# A nanobody against an archaeal TRAM domain-containing protein

An aspartate, set on a strand beside a valine, places a negative charge next to a hydrophobic side chain in the site examined here. The target is a TRAM domain-containing protein from Archaea, and the surrounding strands and loops are rich in histidine and arginine. All structures and binding outcomes described here are computed, not measured.

Target sequence: MAKSNKFTVVSEQNDHDHAAVRAHPRNETYHIVDYADGTARERVADLPAGSVVQMELSRAGRRSNVWRAESVRVAETDGGVELDG

Starting nanobody (VHH): EVQLVESGGGLVQPGGSLTLSCAASGFTVSDEYMAWYRQAPGKKRELVAGIDSGGGPSYMDSVKGRFTISRDNAKNSVYLQMNSLRAEDTAVYYCATVTDVGGNLSYVWGQGTLVTVSS

A model of the two together, with the target as the first chain:
């Protein structure tokens, strides 16, 4: 199930293309291990730790807390978006 | 004990095809995220293709349209069909599963299988 939500990047995308994000307003951590396409992968690659970003995530494992980033919205506007970078 | 064993690597000419196999034991492949990574000399290990527990595949842009990941639940195995191979696909290919144990990611890697694309 995919859900669009606001997340904070906790761990930047690493050498295995994995990143960790924390949901707002909850403190739940989601491990991103896969991407729907190269656009999503590249957008996550550009996010430093602490970035706040809108993401759509889908569960990649039935038993494990591992997720696919379906879309990543990076907006640098003053229109109420809390993203930085 | 969780184990992954890759096979099917070899020497192939540009434009050729190869099928990699990953046999899993100690867990059910349809319960987990499964992936193929590759590592070329002097480069980091990079994600190539993944298959989620529901069977949904994903691909790195450079292999999309040429590689197909698939799963055979009866054989508890994952495959990577590689077509239209190029020299830049030369790498050691690893099968992997990534699970979350107590809030920490746990990786299981196979030993790797070498794919060399050379004329």
């Amino acid at each position: 199930m995919a859900k669009s939500n606001k997340f904070t990047v906790v761990s930047e995308q690493n050498d295995h293309d994995h990143a960790a994000v924390r949901a707002h307003p909850r403190n739940e951590t989601y491990h991103i291990v896969d991407y729907a396409d190269g656009t999503a992968r590249e957008r996550v690659a550009d996010l430093p730790a602490g970035s706040v970003v809108q993401m759509e995530l889908s569960r990649a494992g039935r038993r494990s807390n591992v997720w696919r980033a379906e879309s990543v919205r990076v907006a640098e506007t003053d229109g109420g978006v809390e993203l930085d970078g | 004990e969780v184990q992954l064993v890759e096979s099917g690597g070899g020497l192939v000419q540009p434009g050729g095809s190869l099928t990699l196999s990953c046999a899993a034991s100690g867990f059910t492949v349809s319960d987990e995220y499964m992936a193929w990574y590759r590592q070329a000399p002097g480069k980091k290990r990079e994600l190539v293709a993944g298959i989620d527990s529901g069977g949904g595949p994903s691909y790195m842009d450079s292999v999309k349209g040429r590689f197909t990941i698939s799963r055979d639940n009866a054989k508890n195995s994952v495959y990577l069909q590689m077509n239209s191979l190029r020299a830049e696909d030369t790498a050691v290919y690893y099968c992997a599963t990534v699970t979350d144990v107590g809030g920490n990611l746990s990786y299981v890697w196979g030993q790797g299988t070498l794919v060399t694309v050379s004329s």

Residues are numbered sequentially along each chain, not by an antibody scheme. Each step makes substitutions in the running best binder, initially the starting nanobody.

1. G56S/D100V alters CDR2 and CDR3 of the starting design, which has no reliable bound model from which to read contacts. Predicted affinity improves, and the variant becomes the running best. The backbone of binder Ser56 hydrogen-bonds to target Arg68, while binder Val100 rests against target His31 and Asn65. Valine may be easier to bury there than aspartate, but either substitution could be responsible.

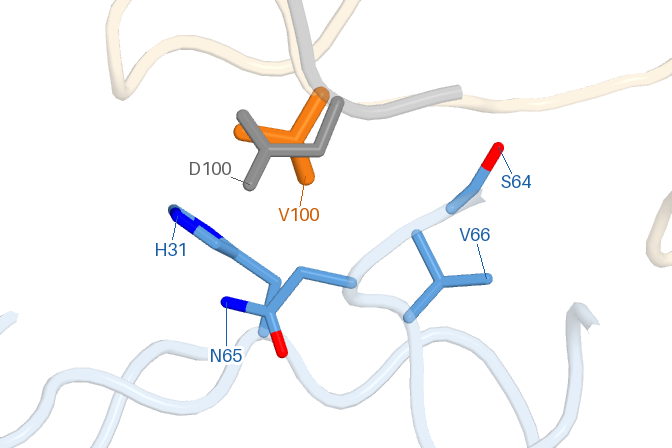
D100V beside target His31 and Asn65, with the old side chain gray, the new one orange and target residues blue. Throughout, dashed lines are the polar contacts of just the one model drawn; the discussion ignores those that don't recur across predictions.

2. Y33K/Y59F replaces two binder tyrosines. Tyr33, in CDR1, lies against target Val33, Asp34 and Ala60 and hydrogen-bonds to that aspartate; Tyr59 has no persistent contact. In predicted binding, the running best has a large advantage. The variant cannot be placed reliably, perhaps because lysine lacks a ring to cover this partly nonpolar patch.

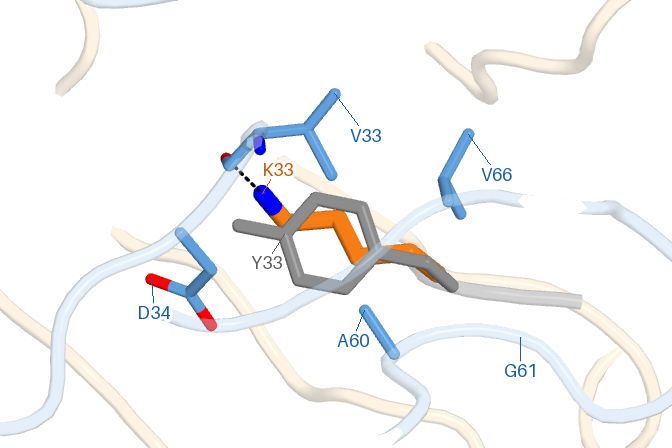
Y33K near target Val33, Asp34 and Ala60.

3. P57I/T99S changes binder Pro57, which grazes target Arg68, and binder Thr99, which sits against target Ser64. Predicted binding drops. Both new residues only brush those partners, and binder Ser58 loses a hydrogen bond to target Arg68. The missing threonine methyl or a less constrained CDR2 could explain the loss.

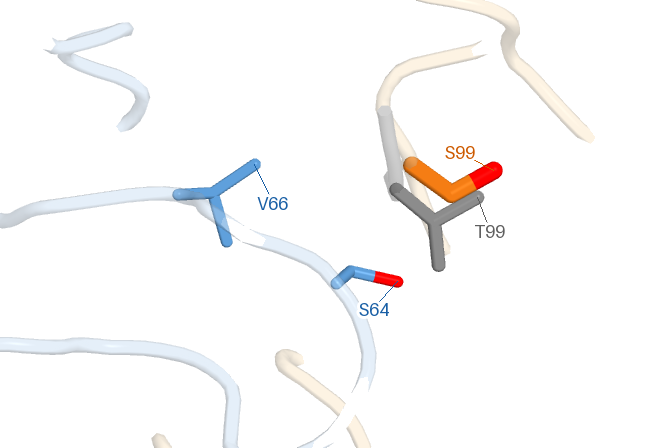
T99S beside target Ser64 and Val66.

4. Y33W enlarges the binder ring that meets target Val33, Asp34 and Ala60. Predicted affinity improves greatly, and the substitution is carried forward. Trp33 keeps these contacts, including the hydrogen bond. Binder Glu32 and Tyr37 gain hydrogen bonds to the backbones of target Ser64 and His16, respectively, and the backbone of binder Leu47 gains one to target Asp17. Binder Tyr37 and Val98 give up contacts with target His18, and the latter also with target Val33. The broader indole probably fits the patch better and reseats its neighbours.

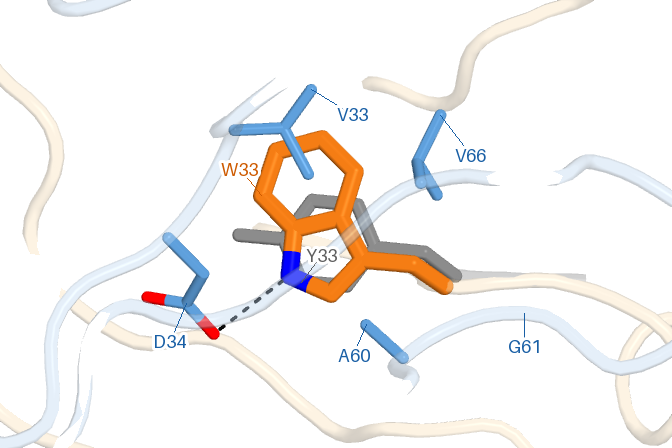
Y33W near target Val33, Asp34 and Ala60.

5. S30Q/D31L alters CDR1. Binder Ser30 hydrogen-bonds through its backbone to target Arg62. Binder Asp31 pairs backbone to backbone with target Arg62 and Arg63, forming a salt bridge with the first and leaning on the second. Predicted binding roughly ties with the running best, which is retained. Leu31 preserves the backbone pairing, although Gln30 disengages and the salt bridge disappears. Recognition of this loop may therefore depend more on backbone than on charge.

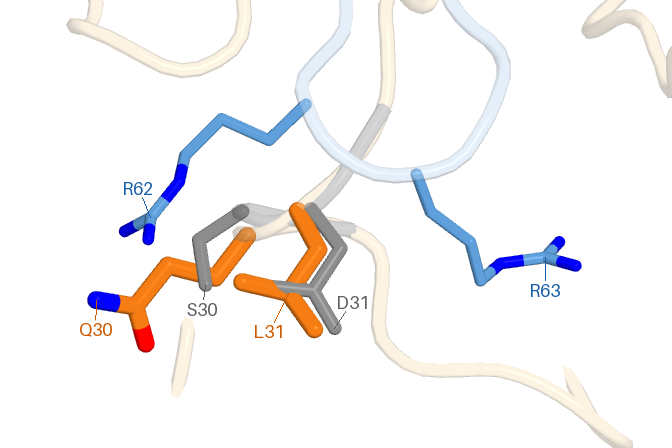
S30Q/D31L beside target Arg62 and Arg63.

6. E32D/W33Y shortens binder Glu32, which hydrogen-bonds to target Ser64, and restores tyrosine over target Val33, Asp34 and Ala60. Modelled binding drops sharply. Binder Asp32 trades its predecessor's bonds for a salt bridge with target Arg63, while Tyr33 keeps the tryptophan's partners. Step 4 suggests that losing the indole accounts for much of the cost.

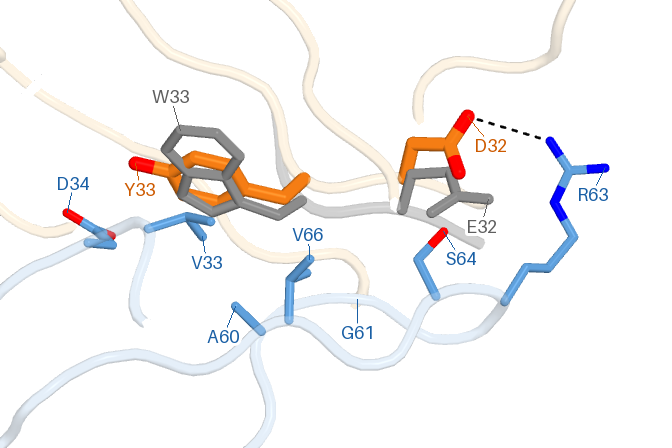
E32D/W33Y near target Val33, Asp34, Arg63 and Ser64.

7. Y107L replaces a CDR3 ring lying against target His16 and His18. Predicted affinity is reduced. Leu107 still meets both histidines, but binder Glu32 loses its bond to the backbone of target Ser64, while binder Tyr37 and Leu105 gain contacts. A flat aromatic ring may suit the histidines better than a branched side chain.

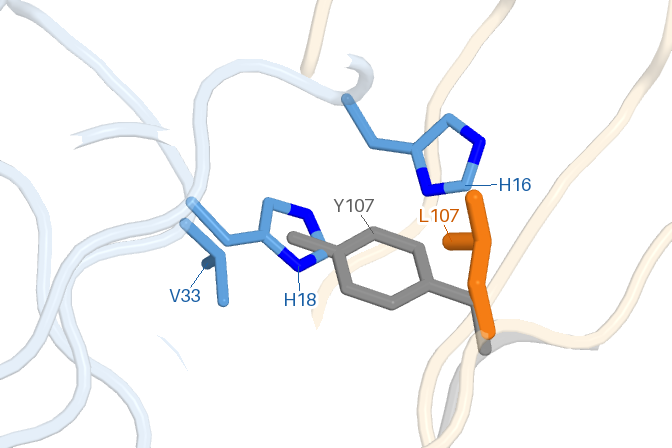
Y107L beside target His16 and His18.

8. W33K puts a flexible cation in place of the indole covering target Val33, Asp34 and Ala60. The predicted advantage goes to the running best by a wide margin. No dependable complex emerges. A charge complementary to the aspartate apparently cannot replace the ring's surface.

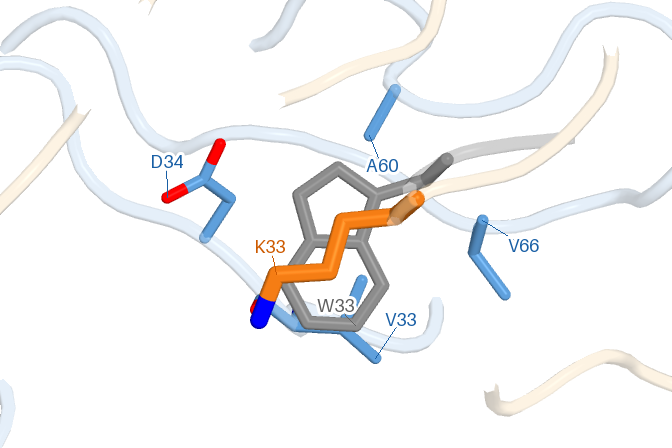
W33K near target Val33, Asp34 and Ala60.

9. W33Y/P57K changes the same tryptophan, together with the binder proline that skims target Arg68. Computed binding drops steeply. Tyr33 holds the patch, Lys57 finds no lasting partner, and binder Glu32 and Leu47 lose the hydrogen bonds gained in step 4. The smaller ring is again a likely cause, with the lysine's share unknown.

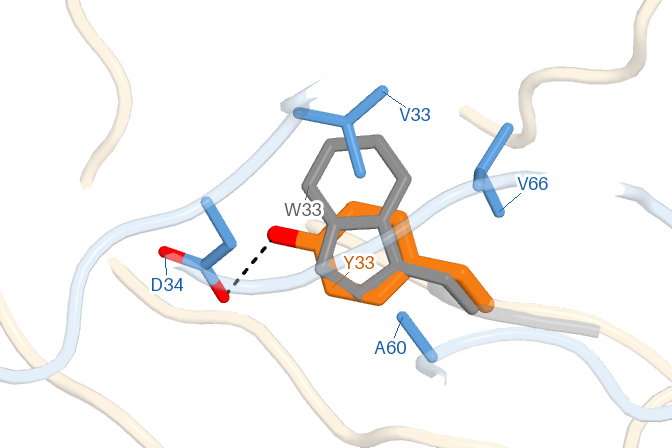
W33Y near target Val33, Asp34 and Ala60.

10. W33N/D52M replaces the indole on that patch and binder Asp52, which touches target Ala60 and forms a salt bridge with target Arg68. Predicted affinity is reduced. Binder Asn33 reaches the patch without the hydrogen bond, and Met52 contacts both of its predecessor's partners without the salt bridge. The loss is milder than in the tyrosine reversions, so either methionine compensates or size at position 33 is not the whole explanation.

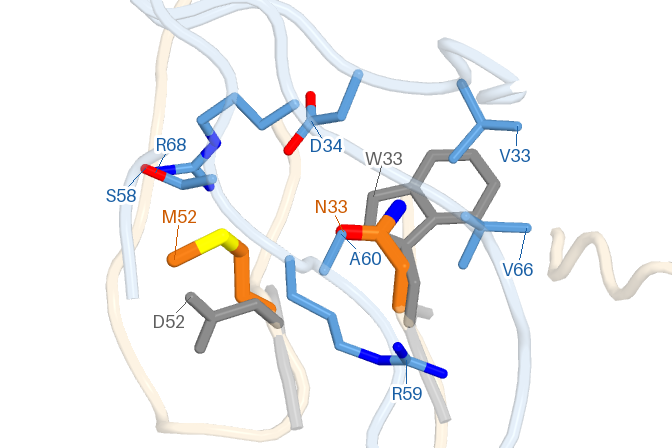
W33N/D52M among target Val33, Asp34, Ala60 and Arg68.

11. P57R/L105T changes binder Pro57, at the fringe of target Arg68, and binder Leu105, which lies on target His18 and His31. Predicted binding is about tied, and the running best stands. Arg57 remains peripheral, and Thr105 keeps only target His31. Both substitutions seem tolerated, although opposing effects could cancel.

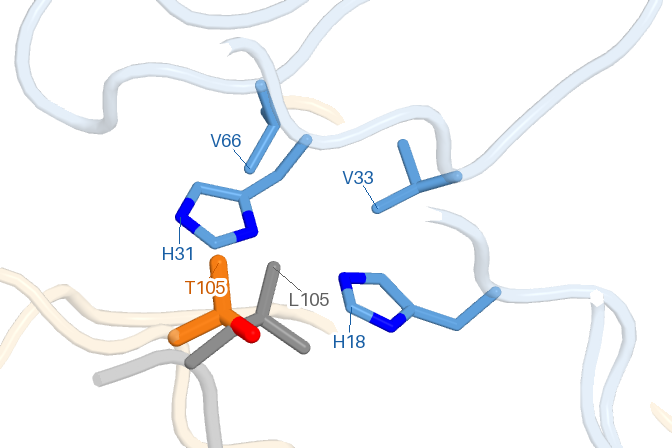
L105T beside target His18 and His31.

12. P57Y puts an aromatic ring where the binder proline brushes target Arg68. Predicted binding drops sharply. Tyr57 makes equally little contact, while binder Ser58 stops resting on that arginine and binder Glu32 loses its bond to the backbone of target Ser64. The effect may be indirect, but the contacts do not explain why arginine was tolerated here and tyrosine is not.

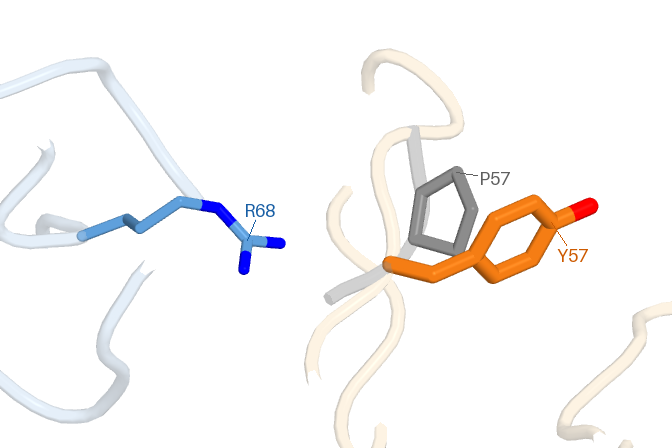
P57Y beside target Arg68.

13. S58G removes a binder side chain that hydrogen-bonds to target Asp34 and nestles against target Ala36 and Arg68. Predicted affinity is greatly reduced. Gly58 only skims these residues and target Tyr35, and the bond from binder Glu32 to the target backbone is lost again. Serine probably supplies a well-placed hydroxyl, and glycine may also loosen the chain.

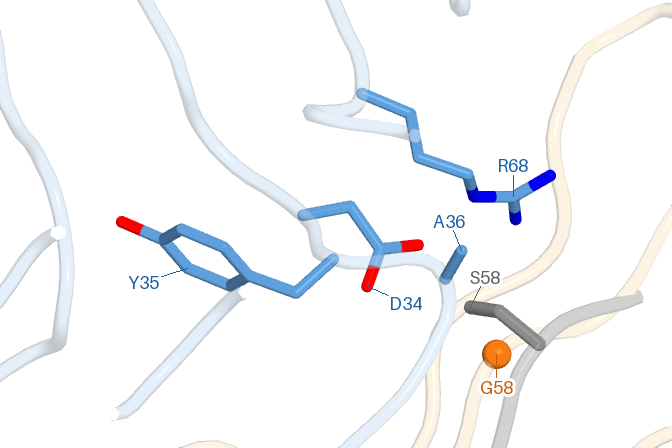
S58G near target Asp34, Tyr35, Ala36 and Arg68.

14. W33Q/D52W removes the indole from target Val33, Asp34 and Ala60 and introduces one where binder Asp52 meets target Ala60 and Arg68. The running best holds a large advantage in predicted binding. The variant has no trustworthy bound model. Lost packing at binder position 33, crowding at 52, or both could be responsible.

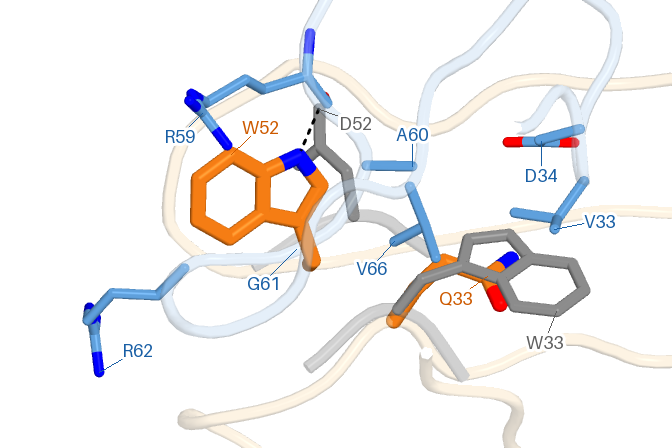
W33Q/D52W near target Val33, Asp34, Arg59 and Ala60.

15. G50Y/L105T changes binder Gly50, in marginal contact with target Asp34 and Arg68, and the binder leucine on target His18 and His31. Modelled binding drops steeply, and no reliable placement is found. Because L105T was tolerated in step 11, the likelier cause is a tyrosine with too little room.

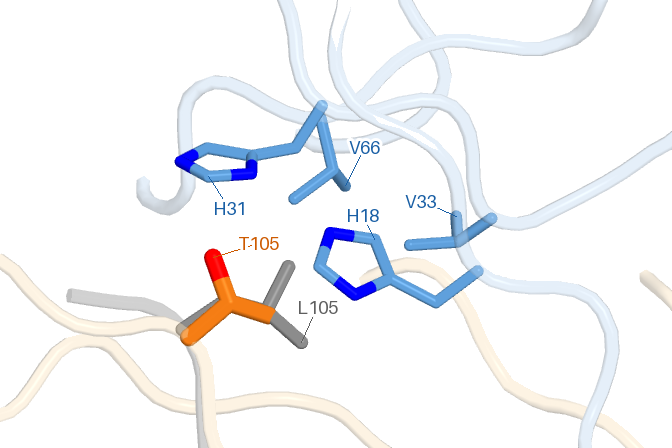
L105T near target His18 and His31, with the variant laid onto the earlier design's pose.

16. G50Y/D52F replaces that glycine near target Asp34 and the binder aspartate paired with target Arg68. Predicted affinity is greatly reduced. Again the complex cannot be modelled with confidence. Two added rings plausibly overfill the space between CDR2 and the target.

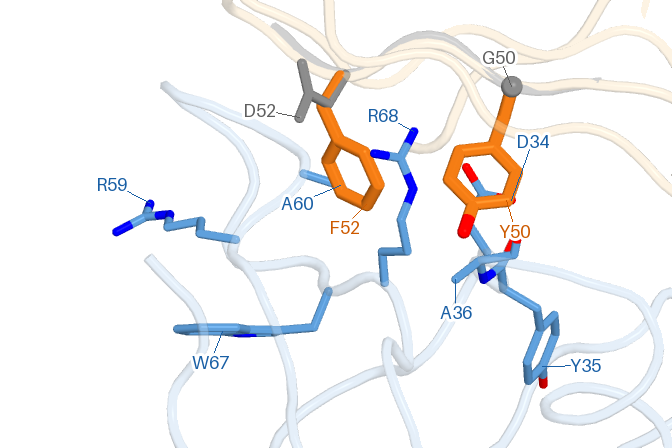
G50Y/D52F near target Asp34, Ala60 and Arg68, with the variant laid onto the earlier design's pose.

17. D52S/S56A changes binder Asp52, which contacts target Ala60 and pairs with target Arg68, and binder Ser56, whose backbone bonds to the same arginine. The predicted advantage goes to the variant, which becomes the running best. Binder Ser52 still touches the alanine and binder Ala56 keeps the backbone bond. The salt bridge goes, as does the bond from binder Leu47 to target Asp17. The contacts do not explain the gain; a small neutral residue may cost less to bury, but neither substitution is tested alone.

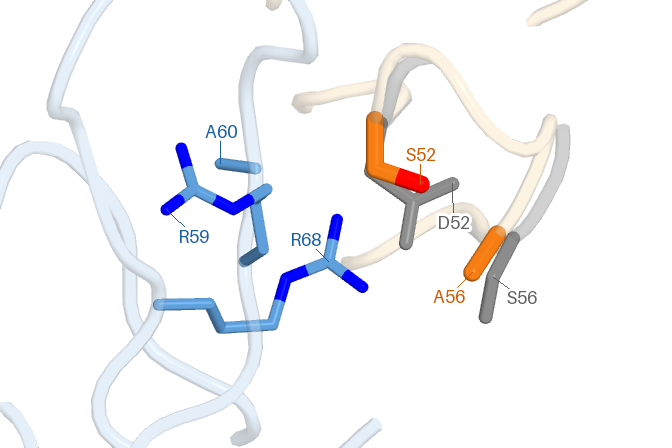
D52S/S56A near target Arg59, Ala60 and Arg68.

The overall best design comes from step 17. It carries Y33W/D52S/G56A/D100V relative to the start and is predicted to bind far better, with a confidently modelled interface.

Final sequence: EVQLVESGGGLVQPGGSLTLSCAASGFTVSDEWMAWYRQAPGKKRELVAGISSGGAPSYMDSVKGRFTISRDNAKNSVYLQMNSLRAEDTAVYYCATVTVVGGNLSYVWGQGTLVTVSS

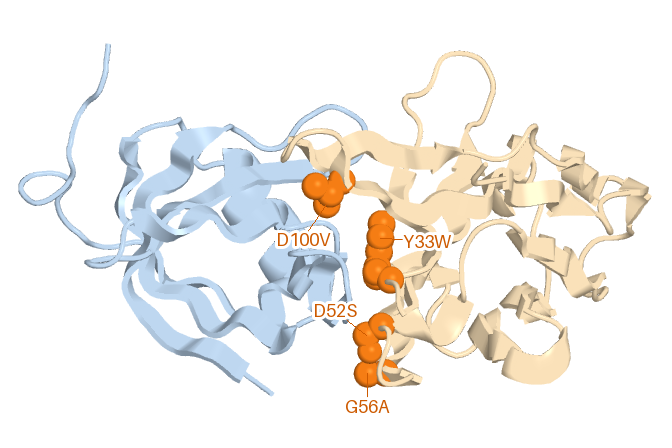
The whole final complex, with the target pale blue, the binder pale orange and side chains that differ from the start as orange spheres.

## What the target wants from a binder

The predictions favor tryptophan at binder position 33, covering target Val33 and Ala60, and serine at 58, against target Arg68. Both hydrogen-bond to target Asp34, and both are supported by single substitutions. Nearby, they favor a compact CDR2 with Gly50, Ser52 and Ala56, although these preferences, like that for binder Val100, rest on paired changes.

Around this core, the models prefer tyrosine to leucine at binder position 107, against target His16 and His18. Binder Glu32 hydrogen-bonds to target Ser64, while binder position 31 holds target Arg62 and Arg63 through its backbone and appears to accept either aspartate or leucine.

The predictions disfavor replacing binder Trp33, removing the side chain at 58, placing tyrosine at 57, and combinations that put aromatic rings at 50 or 52. Despite the site's many charges, close fit and well-placed hydrogen bonds appear to matter more than salt bridges.